# Substitutions in a minibinder against a Sinorhizobium thioredoxin family protein

The target is a thioredoxin family protein from Sinorhizobium.

Target sequence: MPLMRVGTSNFQKEVLKSAEPVIAIFSTEGCGPCERIETDLERMATELAGKAKVVKIDIVETPELAEQYGVCALPTLAIFKDGDLIDIMVGAQPGLRSWILLFKQRRTQGDHDSKGAPHS

Starting minibinder sequence: PSSWKELFKKEEEIEEELKEKYKGEPHLEIIEAVVPLRPTGFDAIVFMIEDKKTGEVFYVAVKIYKDGSEKVFESKSYEEIKKFVESN

The predicted pose of the binder on its target:
């Protein structure tokens, strides 16, 4: 199944007010590297049903969200929990599944930056 | 960038060129491509290649300038790749 698309009109409802953790991919149409990761995420979304939600944010359609969260490359993956960004990663290496499992151990405002966003 | 479709088409073309280059080395696999968002000067694409025999990885970065010229840099060091991509 295709990932749920999220933009300005539904970001608050589907991401910030979600009862489940939300895994978001920042992507755009035609991005081959993005599409490969999206395929993996579609499979994982089925496995995570009821435990986490997986969404796609198109940076051309909603550039404001990409800017707000400091997205500096494509693809970029983010995890939101209880309305907060708890991690962000460029690409999916060393492993997408391992990264997602680690979000259970992370605090709000993890170790990566006191401002909550990567440099770039 | 002003034309995401052209950039991703170029990424696909370079990816195919790398696959052809590695045709005699089937243990080398392109496992990821990342497109840095750059506001000035040039576009960039970074490929991550894994040697399936050893589990080691290395990177190939390609800068694509407005005049169509390209510069390519290969390194096992991500920090060297980052410096290459961030410099003009």
């Amino acid at each position: 199944m295709p990932l749920m698309r999220v933009g300005t009109s539904n970001f608050q409802k589907e991401v910030l007010k979600s009862a489940e953790p939300v895994i978001a991919i920042f992507s755009t149409e035609g991005c081959g590297p993005c599409e490969r990761i999206e395929t993996d995420l579609e499979r994982m979304a089925t496995e995570l049903a009821g435990k986490a939600k997986v969404v796609k944010i198109d940076i051309v359609e909603t550039p404001e969200l990409a800017e707000q969260y400091g997205v500096c490359a494509l693809p970029t993956l983010a995890i939101f929990k209880d309305g907060d960004l708890i991690d962000i990663m460029v690409g999916a290496q060393p492993g997408l599944r391992s990264w997602i499992l680690l979000f259970k151990q992370r605090r709000t405002q993890g170790d990566h930056d006191s401002k909550g966003a990567p440099h770039s | 960038p002003s034309s995401w479709k052209e950039l991703f088409k170029k990424e696909e073309e370079i990816e195919e060129e790398l696959k052809e280059k590695y045709k005699g080395e089937p243990h080398l696999e392109i496992i990821e491509a990342v497109v840095p968002l750059r506001p000035t000067g040039f576009d960039a694409i970074v490929f991550m290649i894994e040697d399936k025999k050893t589990g080691e990885v290395f990177y190939v970065a390609v800068k694509i300038y407005k005049d169509g010229s390209e510069k390519v840099f290969e390194s096992k060091s991500y920090e060297e790749i980052k410096k290459f991509v961030e410099s003009n």

All structures and binding effects described here are computed predictions, which only experiments could confirm.

## 1. Val35Ala and Leu37Met

The parent, meaning the best design so far, is initially the starting minibinder. Its first-strand Val35 and loop residue Leu37 form backbone hydrogen bonds with target Leu74 and Cys72, respectively, and Leu37 nestles against target Ile59, Val71, Cys72 and Ala73. If Val35Ala and Leu37Met were made, binding would probably be severely compromised.

No reliable bound structure emerges. The branched side chains may support the backbone pairing, but neither substitution can be blamed individually.

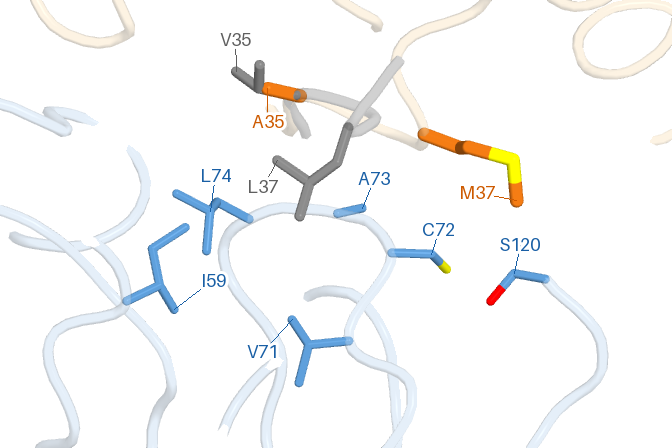
Val35Ala and Leu37Met, laid onto the parent's pose near target Ile59 and Val71 to Leu74, with old side chains gray, new ones orange and target residues blue. These views use one predicted model apiece and draw its polar contacts as dashes; the text follows the consensus of the predictions, so the two can differ.

## 2. Glu32Tyr and Ala33Asn

In the same strand, binder Glu32 touches target Gly91 and Gln93 and hydrogen-bonds to the backbone of Ala92 and Gln93. Binder Ala33 rests on target Pro33. For this binder, Glu32Tyr with Ala33Asn is predicted to hinder binding greatly.

Tyr32 turns to target Ile37 and Arg97 and hydrogen-bonds to Asp40, while Asn33 keeps target Pro33 and bonds to Arg36. These new bonds apparently do not repay the loss of the old ones.

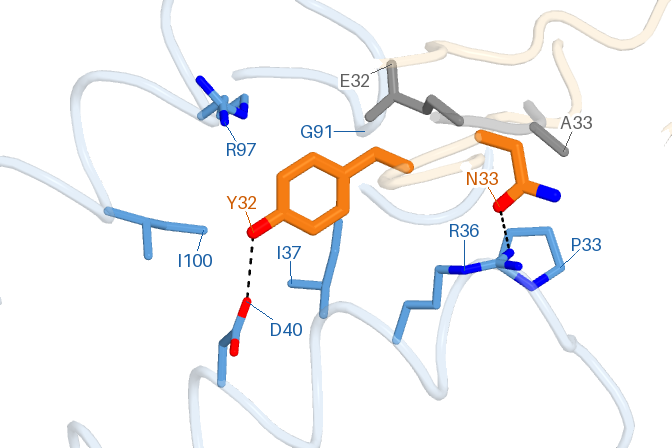
Glu32Tyr and Ala33Asn among target Pro33, Arg36, Ile37, Asp40 and Arg97.

## 3. Glu32Tyr

Here Glu32Tyr alone replaces the glutamate that bonds to the target's Ala92–Gln93 backbone. The binder with this substitution is a weaker predicted hit than the parent.

Tyr32 touches target Ile37 and Ala92 and again trades the backbone bonds for one to Asp40, which may explain the decline. The loss is milder than in variant 2, suggesting that Asn33 adds harm there.

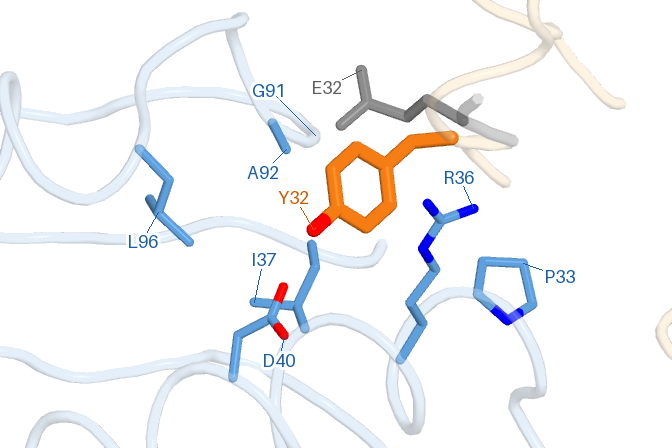
Glu32Tyr beside target Ile37, Asp40 and Ala92.

## 4. Glu32Pro

Glu32Pro puts a rigid ring where the glutamate meets the target's Gly91–Gln93 loop. Swapped into the parent, it is expected to impair binding sharply.

The variant cannot be placed on the target with confidence. Proline lacks both a carboxylate and a backbone NH, and this parent seemingly has nothing to compensate for the missing bonds.

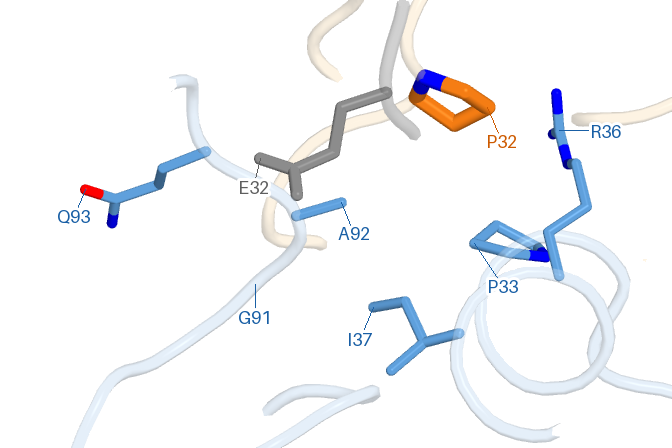
Glu32Pro near target Pro33, Gly91, Ala92 and Gln93.

## 5. Ala33Ser and Met48Ile

Binder Ala33 meets target Pro33, and Met48, in the binder's second strand, meets target Gln93. If Ala33Ser and Met48Ile were made, binding would probably be compromised.

Ser33 stays on the proline, but Ile48 makes no lasting contact. The cost could come from placing a hydroxyl against a nonpolar ring, from isoleucine's shorter reach, or from both.

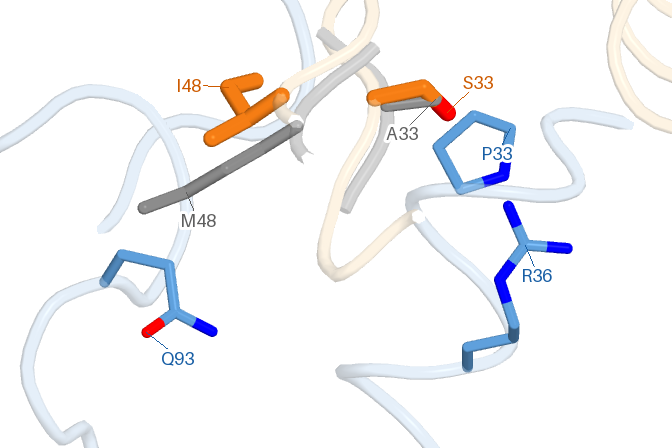
Ala33Ser and Met48Ile with target Pro33, Arg36 and Gln93.

## 6. Glu11Asn

Glu11, in the binder's first helix, also lies against target Pro33. For this binder, Glu11Asn hinders modelled binding severely.

There is no dependable pose to inspect. Asparagine is shorter and uncharged, so it may lose both the packing and any attraction to nearby target Arg36.

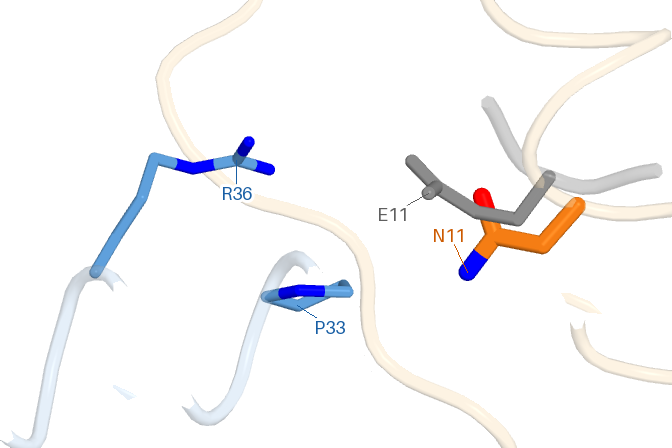
Glu11Asn beside target Pro33 and Arg36.

## 7. Ala33Asp and Val35Trp

Binder Ala33 sits on target Pro33, while Val35 pairs with the backbone of target Leu74. The binder with Ala33Asp and Val35Trp is predicted to be a far weaker hit than the parent.

Its placement is uncertain. A charge against the proline or a bulky indole beside the paired backbones could each disrupt the fit.

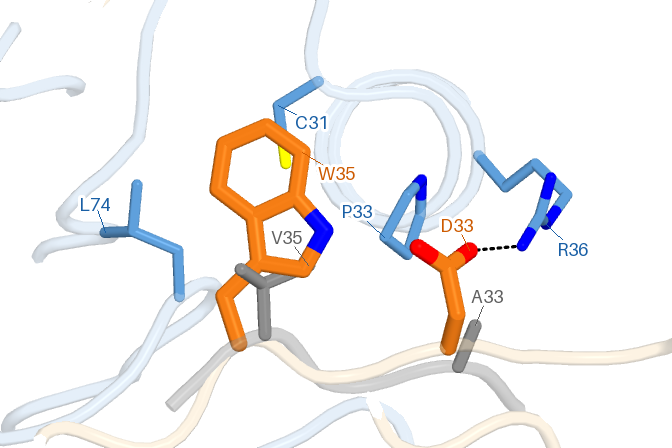
Ala33Asp and Val35Trp near target Cys31, Pro33, Arg36 and Leu74.

## 8. Glu15Lys

Glu15, on the binder's first helix, forms a salt bridge with target Arg36. Swapped into the parent, Glu15Lys strongly impairs computed binding.

Lys15 finds no steady partner, and binder Glu32 and Met48 lose target Gln93, although contacts appear at target Ala92 and Pro94. Reversing the charge probably turns attraction to the arginine into repulsion.

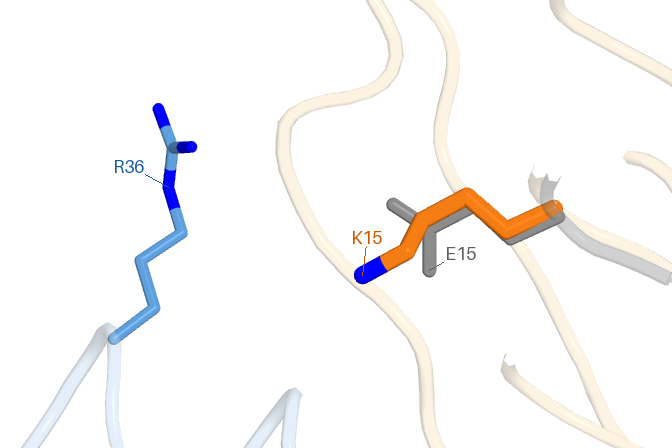
Glu15Lys with target Arg36.

## 9. Ala33Gln

Ala33Gln replaces the methyl group touching target Pro33 with a longer amide side chain. If it were made, binding would probably be badly compromised.

No convincing complex is predicted. As a lone substitution, it suggests that this site is ill suited to a long polar group.

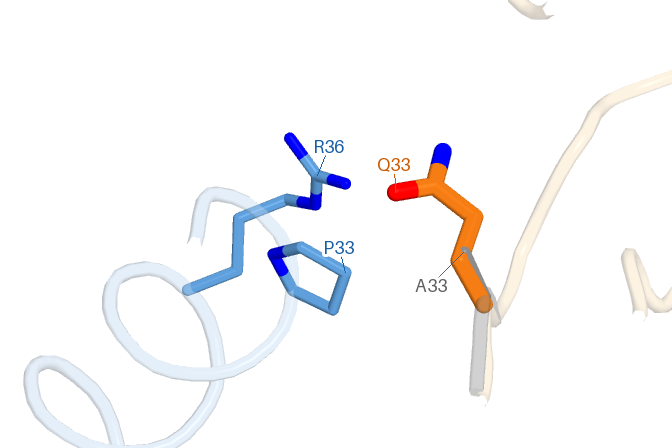
Ala33Gln beside target Pro33 and Arg36.

## 10. Met48Leu

Binder Met48 leans on target Gln93. For this binder, Met48Leu is predicted to be roughly binding-neutral, and it is not carried forward.

Leu48 preserves that contact, and binder Glu32 gains packing against target Ala92. Leucine appears to be an adequate nonpolar stand-in.

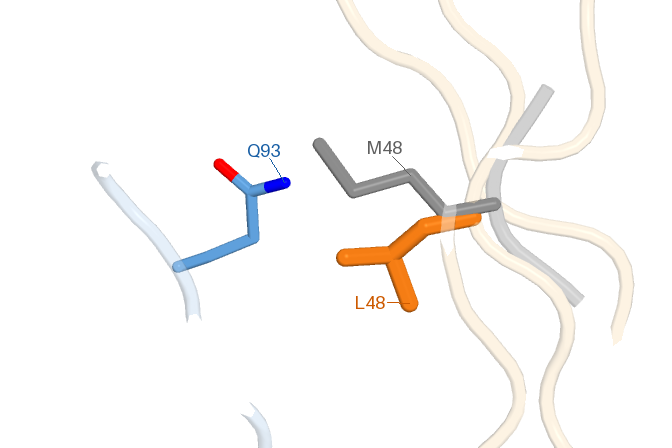
Met48Leu beside target Gln93.

## 11. Glu32Gln and Val34Gly

Binder Glu32 holds the target's Gly91–Gln93 loop, and binder Val34 touches target Val90. With Glu32Gln and Val34Gly, the binder is a much weaker predicted hit than the parent.

The bound arrangement is unresolved. Glycine removes a nonpolar side chain and tends to loosen strands, a plausible cause, though the lost charge may contribute.

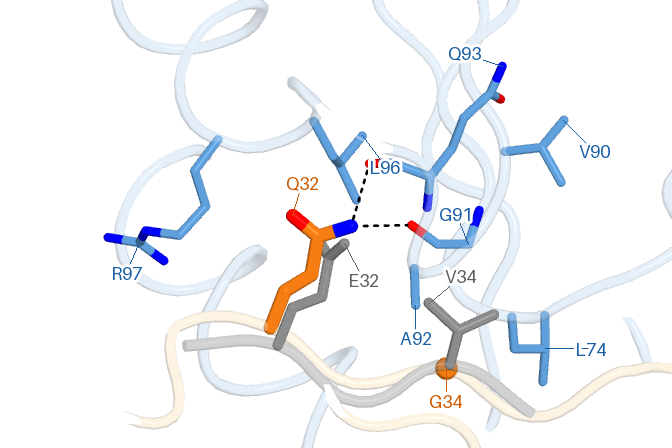
Glu32Gln and Val34Gly near target Val90 to Gln93.

## 12. Glu11Ala and Ile31Glu

Binder Glu11 contacts target Pro33, and Ile31, in the binder's first strand, contacts target Gln93. Swapped into the parent together, Glu11Ala and Ile31Glu are expected to impair binding greatly.

Neither new residue keeps a stable contact. The binder shifts and loses the salt bridge between its Glu15 and target Arg36, so one or both original residues probably help set its orientation.

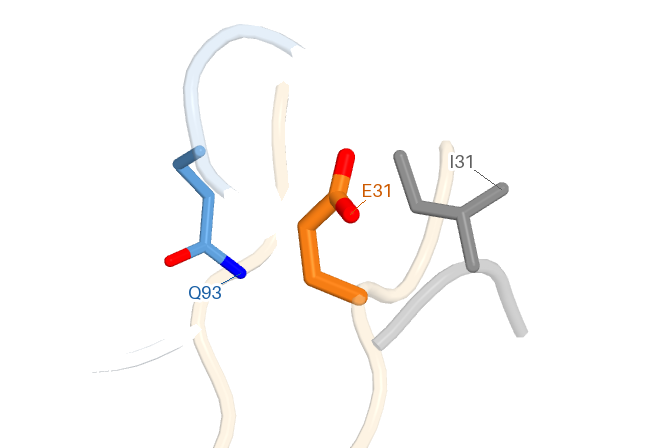
Ile31Glu beside target Gln93.

## 13. Glu11Asp and Glu32Gln

Glu11Asp shortens the side chain on target Pro33, and Glu32Gln neutralizes the one at the target's Gly91–Gln93 loop. If both were made, binding would probably be compromised.

Both new residues retain the old contacts, and only binder Met48 loses its touch on target Gln93. The contacts do little to explain the decline.

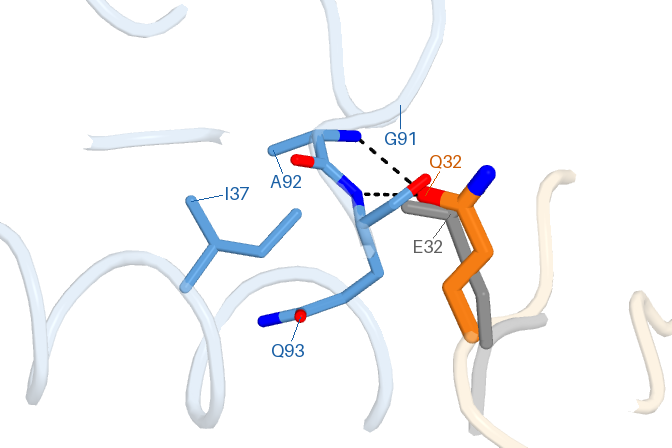
Glu32Gln near target Ile37, Gly91, Ala92 and Gln93.

## 14. Ala33Val and Pro36Ile

Binder Ala33 rests on target Pro33, while Pro36, farther along the strand, only grazes target Cys72 and Ala73. For this binder, Ala33Val with Pro36Ile is predicted to help binding, and the variant becomes the parent.

Val33 keeps the proline contact, and Ile36 settles against target Cys72 and Ala73. Binder Trp4 gains those same partners and binder Phe8 reaches target Leu74, while binder Leu37 gives up its packing on target Val71 to Ala73. Valine and isoleucine are nonpolar and favor strands, so they may both steady the strand and fill the interface. Their separate contributions are unknown.

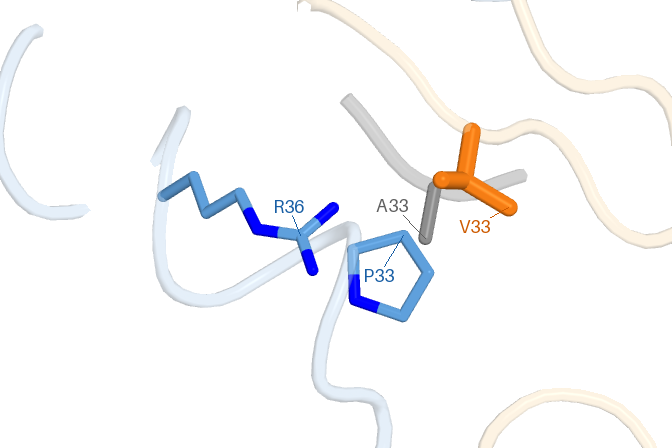
Ala33Val beside target Pro33 and Arg36.

## 15. Glu11Ile

In the new parent, Glu11 still touches target Pro33. The binder with Glu11Ile is a weaker predicted hit than this parent.

Ile11 keeps the contact, but the binder moves on the target. Touching the proline is apparently not enough, and glutamate's combination of length and charge may matter in this parent's pose.

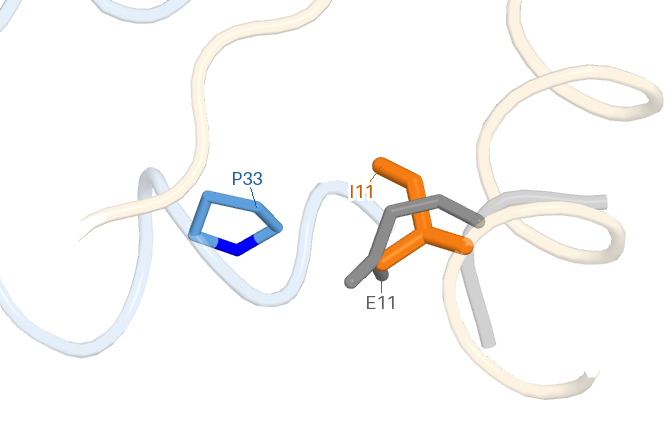
Glu11Ile at target Pro33, with the old binder laid onto the new pose.

## 16. Trp4Phe

Trp4, in the binder's first helix, spans target Ile59, Val60, Cys72, Ala73 and Leu74. Swapped into the parent, Trp4Phe impairs predicted binding.

Phe4 reaches only target Ile59 and Leu74. The smaller ring probably covers too little of this broad nonpolar patch.

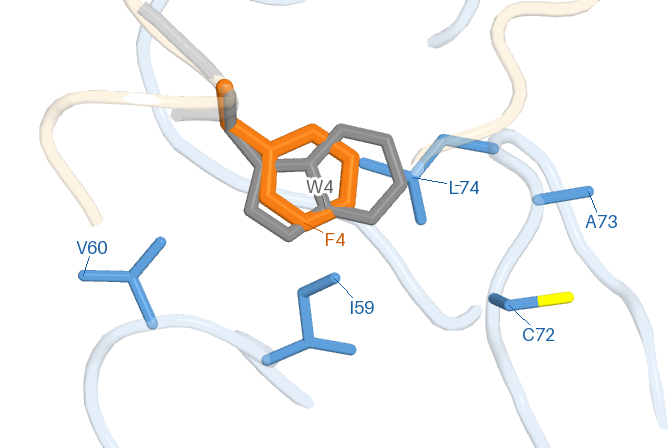
Trp4Phe among target Ile59, Val60, Cys72, Ala73 and Leu74.

## 17. Glu32Pro

Glu32Pro now enters a parent carrying Val33 and Ile36, whose Glu32 lies along target Gly91 to Gln93 and bonds to that loop's backbone. If it were made here, binding would probably be improved, so this variant becomes the parent.

The binder repositions, bringing Pro32 against target Gly32 and Pro33. Binder Val33 leaves that proline to form a backbone hydrogen bond with target Ala92. Target Arg36 gains a salt bridge from binder Glu29 and packing from Ile31, while binder Glu11 and Val34 lose target Pro33 and Val90, respectively.

The same substitution fares very poorly in variant 4. Val33, Ile36 or both presumably make the new arrangement accessible, which shows why a rejected substitution can be worth retesting once its neighbors change.

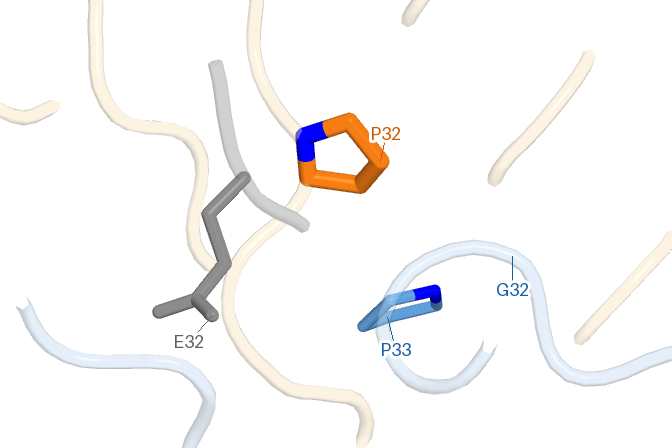
Glu32Pro at target Gly32 and Pro33, with the old binder laid onto the new pose.

## 18. Phe8Leu

Phe8, on the binder's first helix, covers target Thr28, Gly30, Cys31 and Leu74. For this binder, Phe8Leu is expected to be about binding-neutral, and the parent keeps Phe8.

Leu8 touches only target Cys31. The contacts do not explain why losing the others makes so little difference.

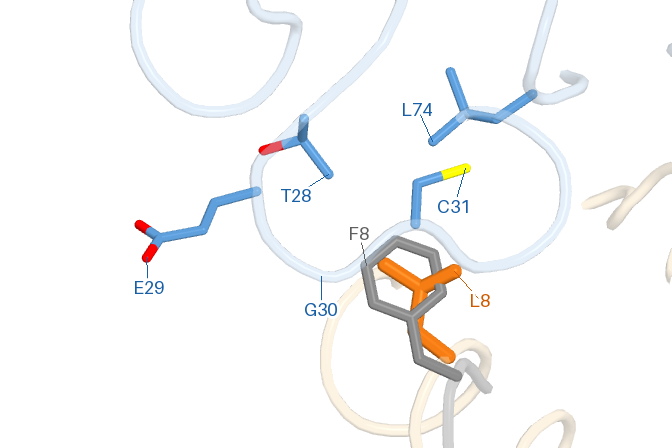
Phe8Leu near target Thr28 to Cys31 and Leu74.

## What this target wants from a binder

The best design is variant 17, carrying Glu32Pro, Ala33Val and Pro36Ile. Its interface is confidently modelled, and its predicted binding is far better than the starting design's.

Final sequence: PSSWKELFKKEEEIEEELKEKYKGEPHLEIIPVVVILRPTGFDAIVFMIEDKKTGEVFYVAVKIYKDGSEKVFESKSYEEIKKFVESN

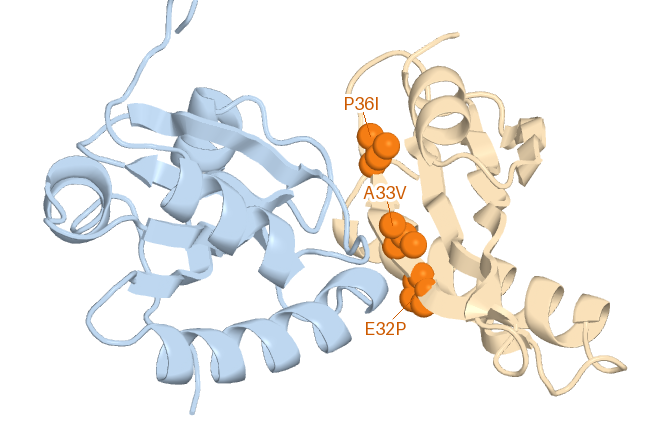
The final complex, with the target pale blue, the binder pale orange and side chains that differ from the start as orange spheres.

The predictions favor a binder strand and adjoining loop whose backbone pairs with the target's, joining binder Val33, Val35 and Leu37 to target Ala92, Leu74 and Cys72, respectively. They favor branched nonpolar side chains along this stretch and, with Val33 and Ile36 in place, proline at binder position 32 against target Gly32 and Pro33.

On the helix, position 4 does better with tryptophan than with a smaller ring over target Ile59 and Leu74, whereas position 8 accepts phenylalanine or leucine. Target Arg36 appears to want an acidic partner, supplied by binder Glu15 at the start and Glu29 at the end.

The predictions disfavor lysine at binder position 15, tyrosine at 32 and a long polar side chain at 33. Every tested replacement of Glu11 also fares poorly, although all precede the final pose. Variants with other polar residues at 33, glycine at 34, or alanine or tryptophan at 35 warrant caution too, but that evidence comes only from paired substitutions.